# Fitting a minibinder to phosphoribosyl-AMP cyclohydrolase

A binder that covers a mixed protein surface must bury nonpolar side chains while finding partners for the polar groups it cuts off from water. The site on phosphoribosyl-AMP cyclohydrolase from *Paracoccus hibiscisoli* posed this problem, with aliphatic, aromatic and charged residues spread over its strands, helices and loops.

The target sequence, possibly one domain of the enzyme, was: MRISAAHTKGGIDEARGAAEAVLARLYAFDAGPVLFKPTLTGGPQAFCTTRGGALSYFVGHDPKFPGDSGFALKGWTDVQIQNAVIHIEGDTALTMGDVLITDASGAVTTVDKTWGFSRDAQGDLRIVLHHSSLPFAVE

The starting minibinder, 92 residues long, was: GKELNFFEFIKLLKEGKYEEIAKYFKDGDKEEVIKVLKKAREALKNQDYDKLKNIFKEYLKKNKEPPKFLGDVLAVVNPGYYYFFSPEYYSQ

Each variant was made from the template, meaning the best design up to that point. All structures and binding changes came from computed predictions of the interface, and none was measured.

## Helix 1 and the target's strands

Replacing Phe7 with Met, in the binder's first helix, made the modelled interface deteriorate sharply. The ring had lain against target Ile88, Ala93 and Leu125 and reached Asp91, Thr92, Ser118 and Arg119. With methionine, the binder could not be placed reliably. A flexible chain, although hydrophobic, probably could not substitute for the broad, rigid ring, and Phe7 stayed.

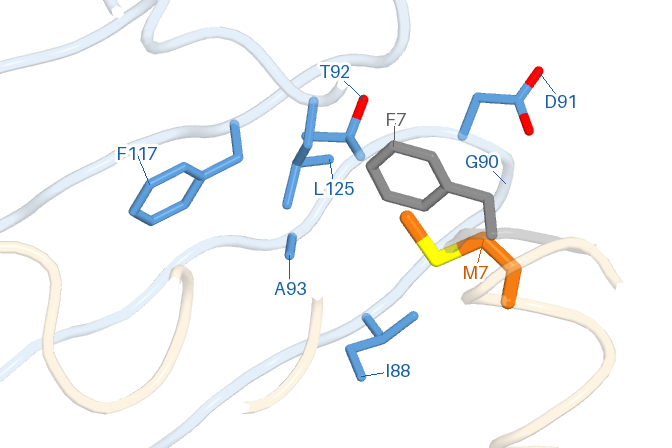
Binder Phe7 to Met, with the old side chain in gray, the new one in orange and target residues, including Ile88, Ala93 and Leu125, in blue. Only one of the repeated predictions is pictured each time, with dashes for its possible hydrogen bonds; the description keeps to bonds found in a majority of the models.

## The aromatic residues of helix 6

Tyr81 to Ile, in binder helix 6, left predicted affinity about the same. Neither side chain made lasting contact with the target, so there was apparently little to gain or lose. The template kept tyrosine.

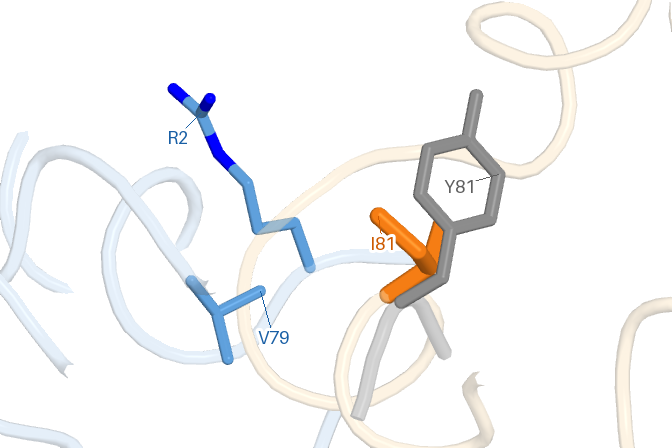
Binder Tyr81 to Ile, with target Arg2 and Val79.

Next door, Tyr82 to Phe made no appreciable difference to the modelled interface and was not retained. Both rings rested on target Leu26, suggesting that the hydroxyl contributed little in this template.

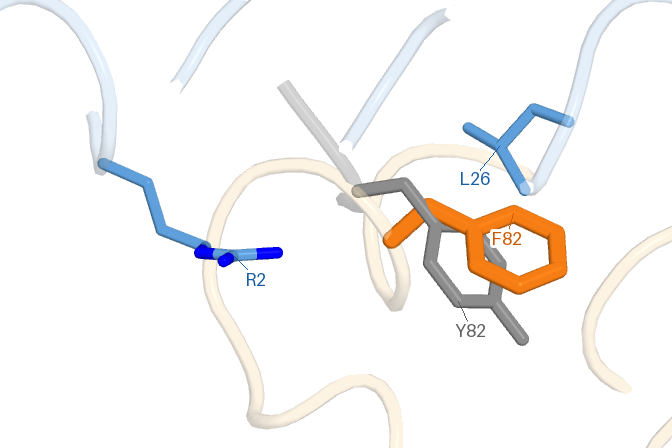
Binder Tyr82 to Phe, with target Arg2 and Leu26.

A variant combining Val73 to Ser in helix 5 with Phe84 to Leu in helix 6 was expected to bind about as well as the template. Binder position 73 had no stable target contact either way. Leu84 preserved the ring's contact with target Val79 but exchanged Trp76 for the loop residues Phe71 and Ala72. One nonpolar contact seemed to offset another, and neither replacement was taken up.

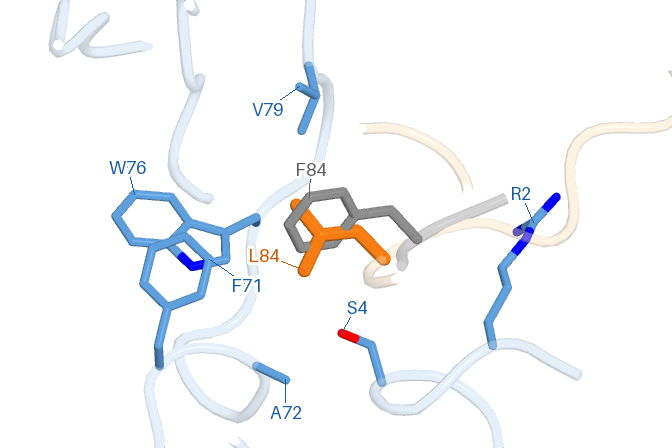
Binder Phe84 to Leu, with target Phe71, Ala72, Trp76 and Val79.

## Across the strands, from helix 1 to helix 6

Together, Phe7 to Ser, Pro79 to Leu and Phe84 to Tyr were predicted to destabilize the complex severely. No dependable binding arrangement emerged. In the template, Pro79 had met target Trp115 and Phe117, while Phe84 had met target Trp76 and Val79. Exchanging the ring at binder position 7 for a small polar group was a plausible cause, given the methionine result, but the other replacements may have contributed. All were discarded.

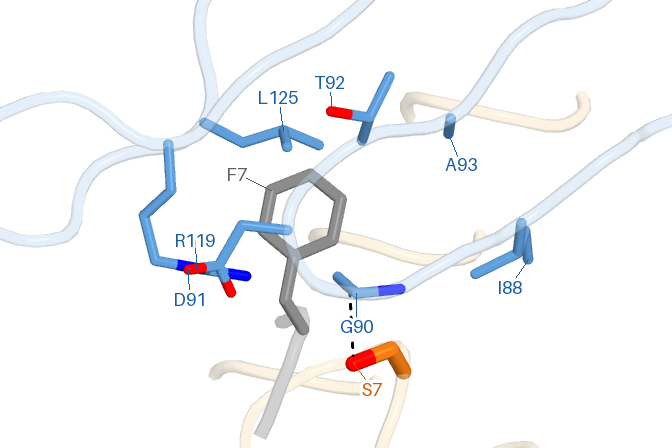
Binder Phe7 to Ser, with target Ile88, Ala93, Arg119 and Leu125.

With Val77 to Leu, Gly80 to Glu and Tyr83 to Ile, predicted affinity increased, and this variant became the template. Leu77, in helix 5, preserved a backbone hydrogen bond to target Asn83. In helix 6, Gly80 had only grazed target Ile81. Glutamate extended along target Val79, Ile81, Val99 and Trp115, forming a salt bridge with Lys113 and a hydrogen bond with Trp115. Its methylene groups and terminal carboxylate suited a nonpolar patch bordered by a positive charge.

Binder Ile83 gave up tyrosine's hydrogen bond to target Tyr27 but still touched that residue and Val22, and it reached Trp115. Nearby, binder Tyr82 gained a backbone hydrogen bond to target Arg2, and Phe84 moved from target Val79 to Ile3. The glutamate offered an attractive explanation, although no variant isolated its effect.

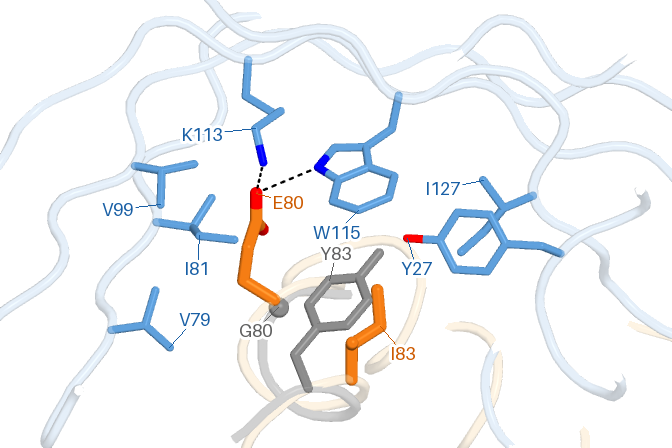
Binder Tyr83 to Ile and Gly80 to Glu, with target Tyr27, Val79, Lys113 and Trp115.

Val76 to Trp, Pro79 to Met and Tyr82 to Leu gave what was expected to be a much weaker binder, and the template stood. In helix 5, tryptophan kept valine's contacts with target Phe117 and Leu125 and added Ile86, Ile88, Ala93 and Thr95. Met79 additionally reached target Ile127. However, Leu82 lost hold of target Arg2 and Leu26, and binder Lys14 lost its hydrogen bond to target Ile88. The larger side chains may have gained contact at the expense of the surrounding fit.

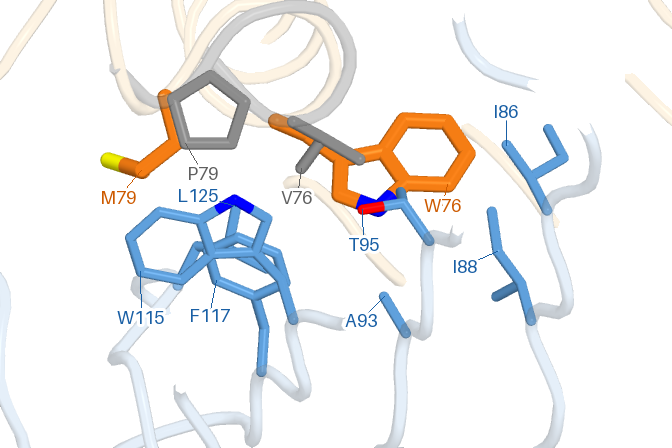
Binder Val76 to Trp and Pro79 to Met, with target Ile86, Ile88, Trp115 and Phe117.

Lys14 to Arg, in helix 1, improved the modelled interface and was carried forward. Both residues donated a hydrogen bond to the backbone of target Ile88, but arginine also lay against that residue. Binder Phe7 regained a contact with Ile88 that had lapsed when the template last changed. Arginine's flat guanidinium group probably supplied extra packing surface while preserving the polar interaction.

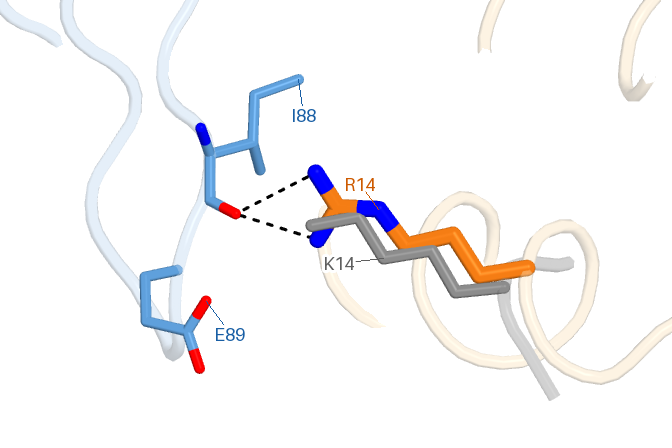
Binder Lys14 to Arg, with target Ile88 and Glu89.

## Around helix 6 and the target's N-terminus

Predicted affinity was essentially unchanged by Asn78 to Asp, in the binder loop before helix 6. Asparagine had rested against target Ile81, which aspartate only brushed. Contacts appeared elsewhere with target Met1, Arg2 and Ser4, while others with Phe58 and Phe117 disappeared. These shifts may have cancelled, and asparagine remained.

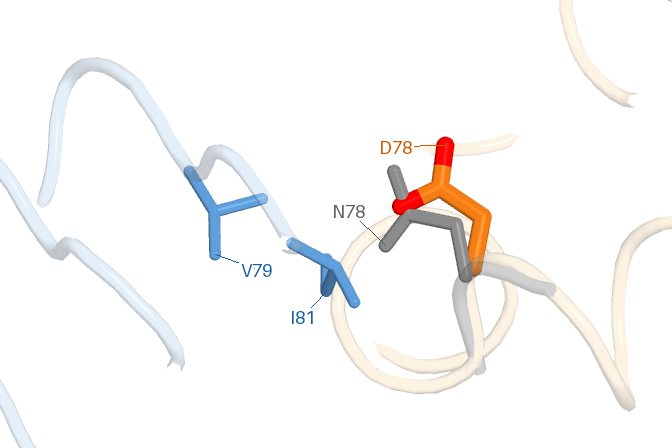
Binder Asn78 to Asp, with target Val79 and Ile81.

When Phe84 to Lys accompanied Tyr90 to Asn, predicted affinity decreased steeply. In this template, binder Phe84 sat among target Ile3, Phe58, Phe71 and Ala72, and its backbone hydrogen-bonded to those of Ile3, Ser4 and Ala5. Lysine retained only Phe71 from that cluster, and its backbone bonds shifted to target Met1 and Arg2. Binder position 90, in a loop, had no persistent contact before or after. A charge in nonpolar surroundings was therefore the likelier cause, though it was not tested alone. Both replacements were dropped.

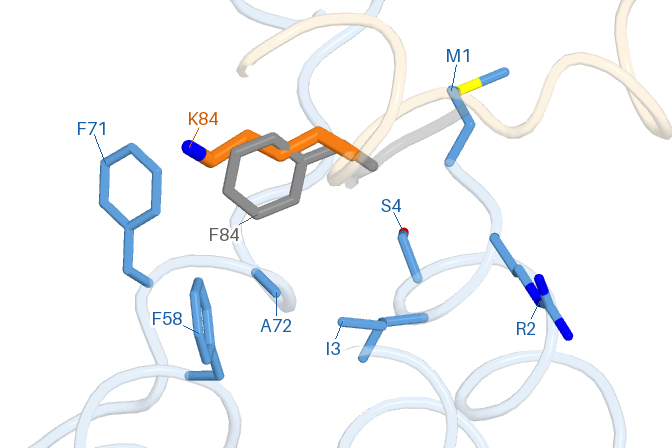
Binder Phe84 to Lys, with target Met1, Arg2, Ile3, Phe58 and Phe71.

Phe85 to Trp and Glu88 to Gln, in the loop after helix 6, were predicted neither to stabilize nor to destabilize the complex. The larger ring stayed against target Trp76 and Val79, trading Thr77 and Asp78 for Ser4. Binder position 88 engaged the target in neither form. The extra aromatic area apparently just redistributed contact, and the template was left alone.

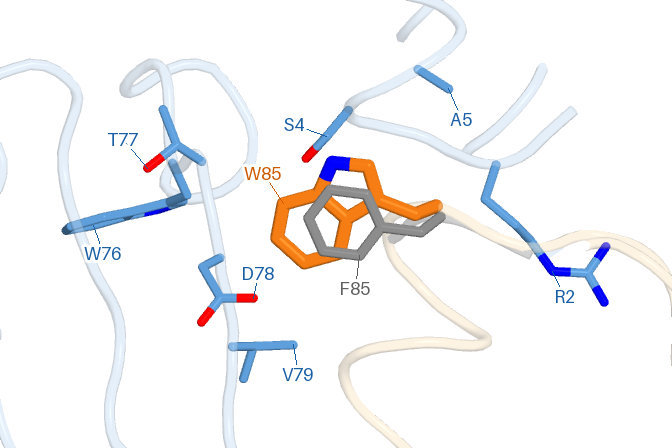
Binder Phe85 to Trp, with target Ser4, Trp76, Thr77, Asp78 and Val79.

The variant carrying Ala75 to Ile and Phe84 to Leu was expected to be a stronger binder and became the template. In helix 5, alanine had scarcely reached target Phe117, whereas isoleucine bridged target Leu26 and Leu125. Binder Leu84 retained target Phe71 and Ala72 and a backbone hydrogen bond with Ser4, although it lost Ile3 and Phe58. Binder Glu80 gained contact with target Phe71 and lost its hydrogen bond to Trp115.

The earlier variant containing Leu84 had been neutral, which hinted that Ile75 helped by filling a nonpolar gap. That comparison involved a different template and a different accompanying replacement, however, so it could not assign the credit.

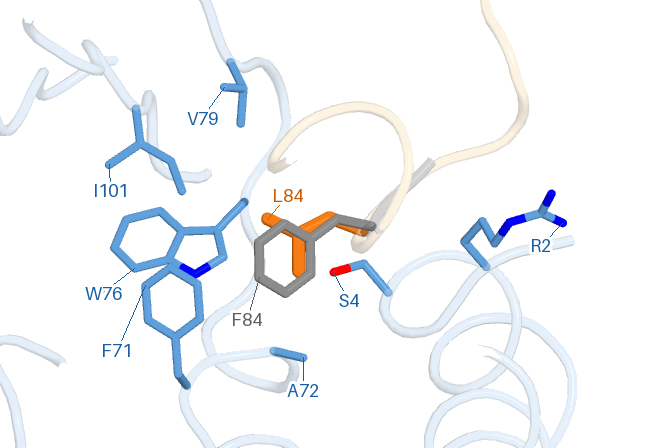
Binder Phe84 to Leu, with target Ser4, Phe71, Ala72 and Trp76.

## The surface between target Arg119 and Leu26

Asn5 to Asp, just before helix 1, combined with Phe7 to Leu caused a large deterioration of the modelled interface. Aspartate exchanged a contact with target Gly123 for a salt bridge with Arg119. Leucine still reached target Asp91, Thr92 and Arg119, but lost Ile88, Ala93, Ser118 and Leu125. Binder Ile75 and Val76 also came away from target Leu125. The new ion pair presumably could not repay the lost hydrophobic burial, and neither replacement was kept.

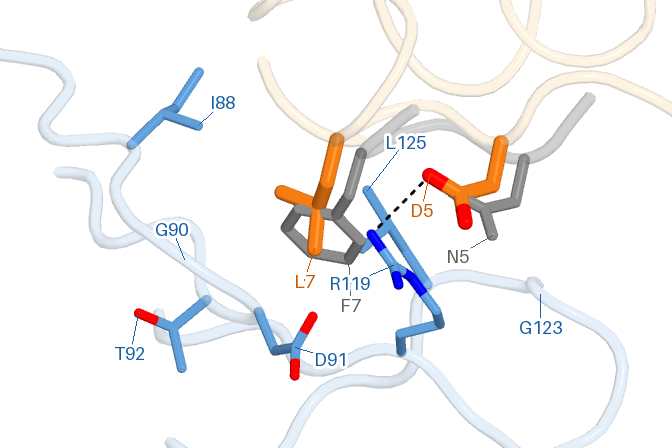
Binder Phe7 to Leu and Asn5 to Asp, with target Ile88, Arg119, Gly123 and Leu125.

Pro79 to Met with Tyr82 to Met decreased predicted affinity, so the variant was set aside. Met79 kept target Trp115 and gained Leu26 and Ile127 but left Phe117. By now, binder Tyr82 lay against target Arg2, Arg25 and Leu26 and hydrogen-bonded to both arginines, whereas methionine there merely skimmed target Met1. Either the loss of those interactions or the loss of proline's rigidity at the start of helix 6 could have been responsible.

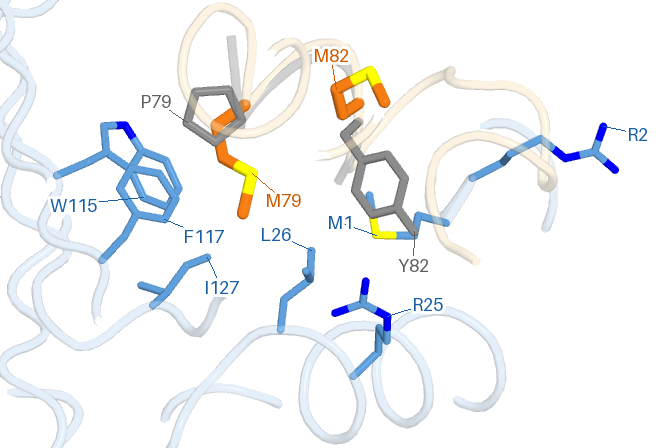
Binder Pro79 to Met and Tyr82 to Met, with target Arg2, Arg25, Leu26, Trp115 and Phe117.

Asn5 to Ser, Ile55 to Val and Asp72 to Glu together left predicted affinity roughly level and were not adopted. Ser5 made only glancing contact with target Arg119 and Gly123, and position 55, in binder helix 4, had no regular target partner. In helix 5, Glu72 kept aspartate's contact with target Leu125 and added a hydrogen bond to its backbone. It also approached target Asp124, where repulsion may have offset that gain.

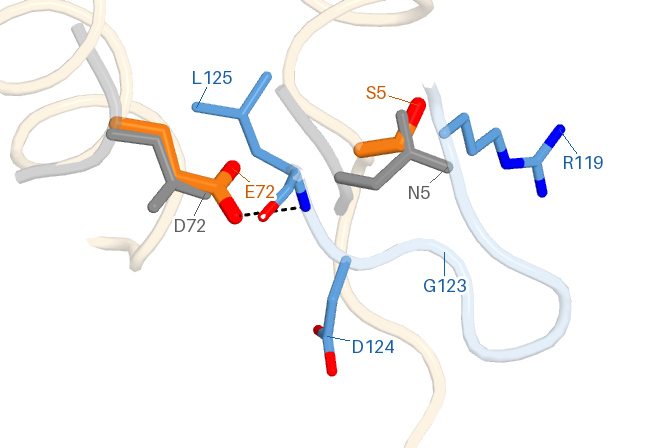
Binder Asp72 to Glu and Asn5 to Ser, with target Arg119, Gly123, Asp124 and Leu125.

Leu77 to Phe paired with Pro79 to Met was predicted to destabilize the complex greatly, and the template was retained. Phe77 kept the backbone hydrogen bond to target Asn83 and added contact with Ile86. Met79 held target Trp115 and Phe117 while adding Leu26 and Ile127. Binder Asn78 and Glu80 lost contact with target Ile81 and Phe71, respectively, but the contacts did not explain so large a decline. Every variant lacking Pro79 had fared poorly, suggesting a role for its constrained backbone, although it was never replaced alone.

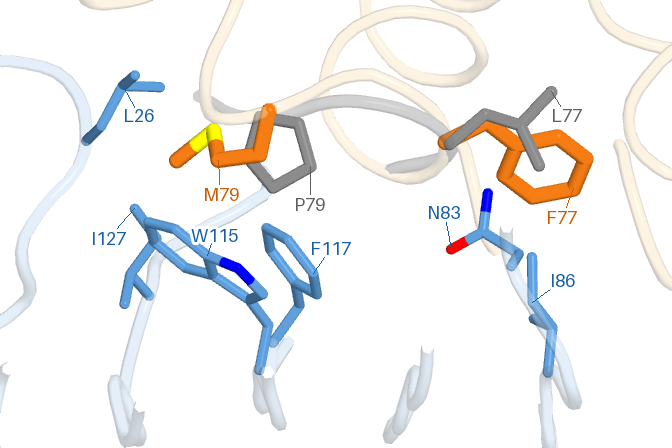
Binder Pro79 to Met and Leu77 to Phe, with target Asn83, Ile86, Trp115 and Phe117.

## The interface as a whole

The best design carried Lys14 to Arg, Ala75 to Ile, Val77 to Leu, Gly80 to Glu, Tyr83 to Ile and Phe84 to Leu. Its interface was modelled with confidence, and it was expected to be a far stronger binder than the starting design.

Its sequence was: GKELNFFEFIKLLREGKYEEIAKYFKDGDKEEVIKVLKKAREALKNQDYDKLKNIFKEYLKKNKEPPKFLGDVLIVLNPEYYILFSPEYYSQ

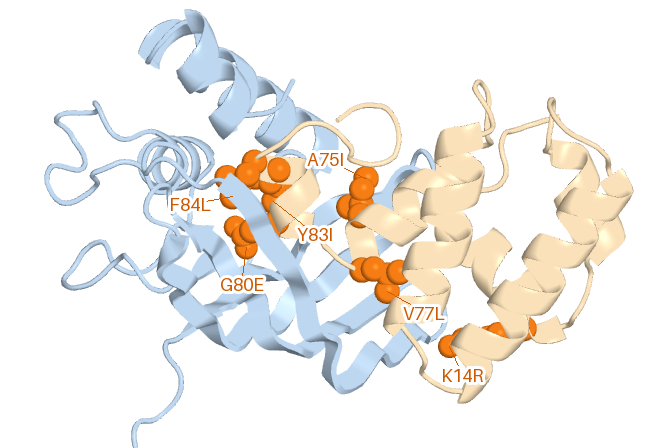
The whole final complex, with the target in pale blue, the binder in pale orange and side chains that differ from the start as orange spheres.

In binder helix 1, the predictions favored phenylalanine at position 7, against target Ile88, Ala93 and Leu125, and arginine at 14, both touching and hydrogen-bonding to target Ile88. Single replacements supported both choices. Binder Phe6, Ile10 and Tyr49 also lay on the target's strands but were never varied.

In helices 5 and 6, the evidence came mostly from combined replacements. The predictions favored aliphatic side chains at binder positions 75 and 76 over target Leu125, leucine at 77, proline at 79 against target Trp115 and Phe117, and glutamate at 80 beside target Lys113. They also favored aromatic rings at binder positions 82 and 85, isoleucine at 83 near target Val22 and Tyr27, and a nonpolar residue at 84 against target Phe71 and Ala72.

They disfavored variants that removed the ring at binder position 7 or 82, replaced Pro79, put lysine at 84, or brought bulky aromatics to 76 or 77. Added contacts, even a salt bridge, did not raise predicted affinity when these features were lost.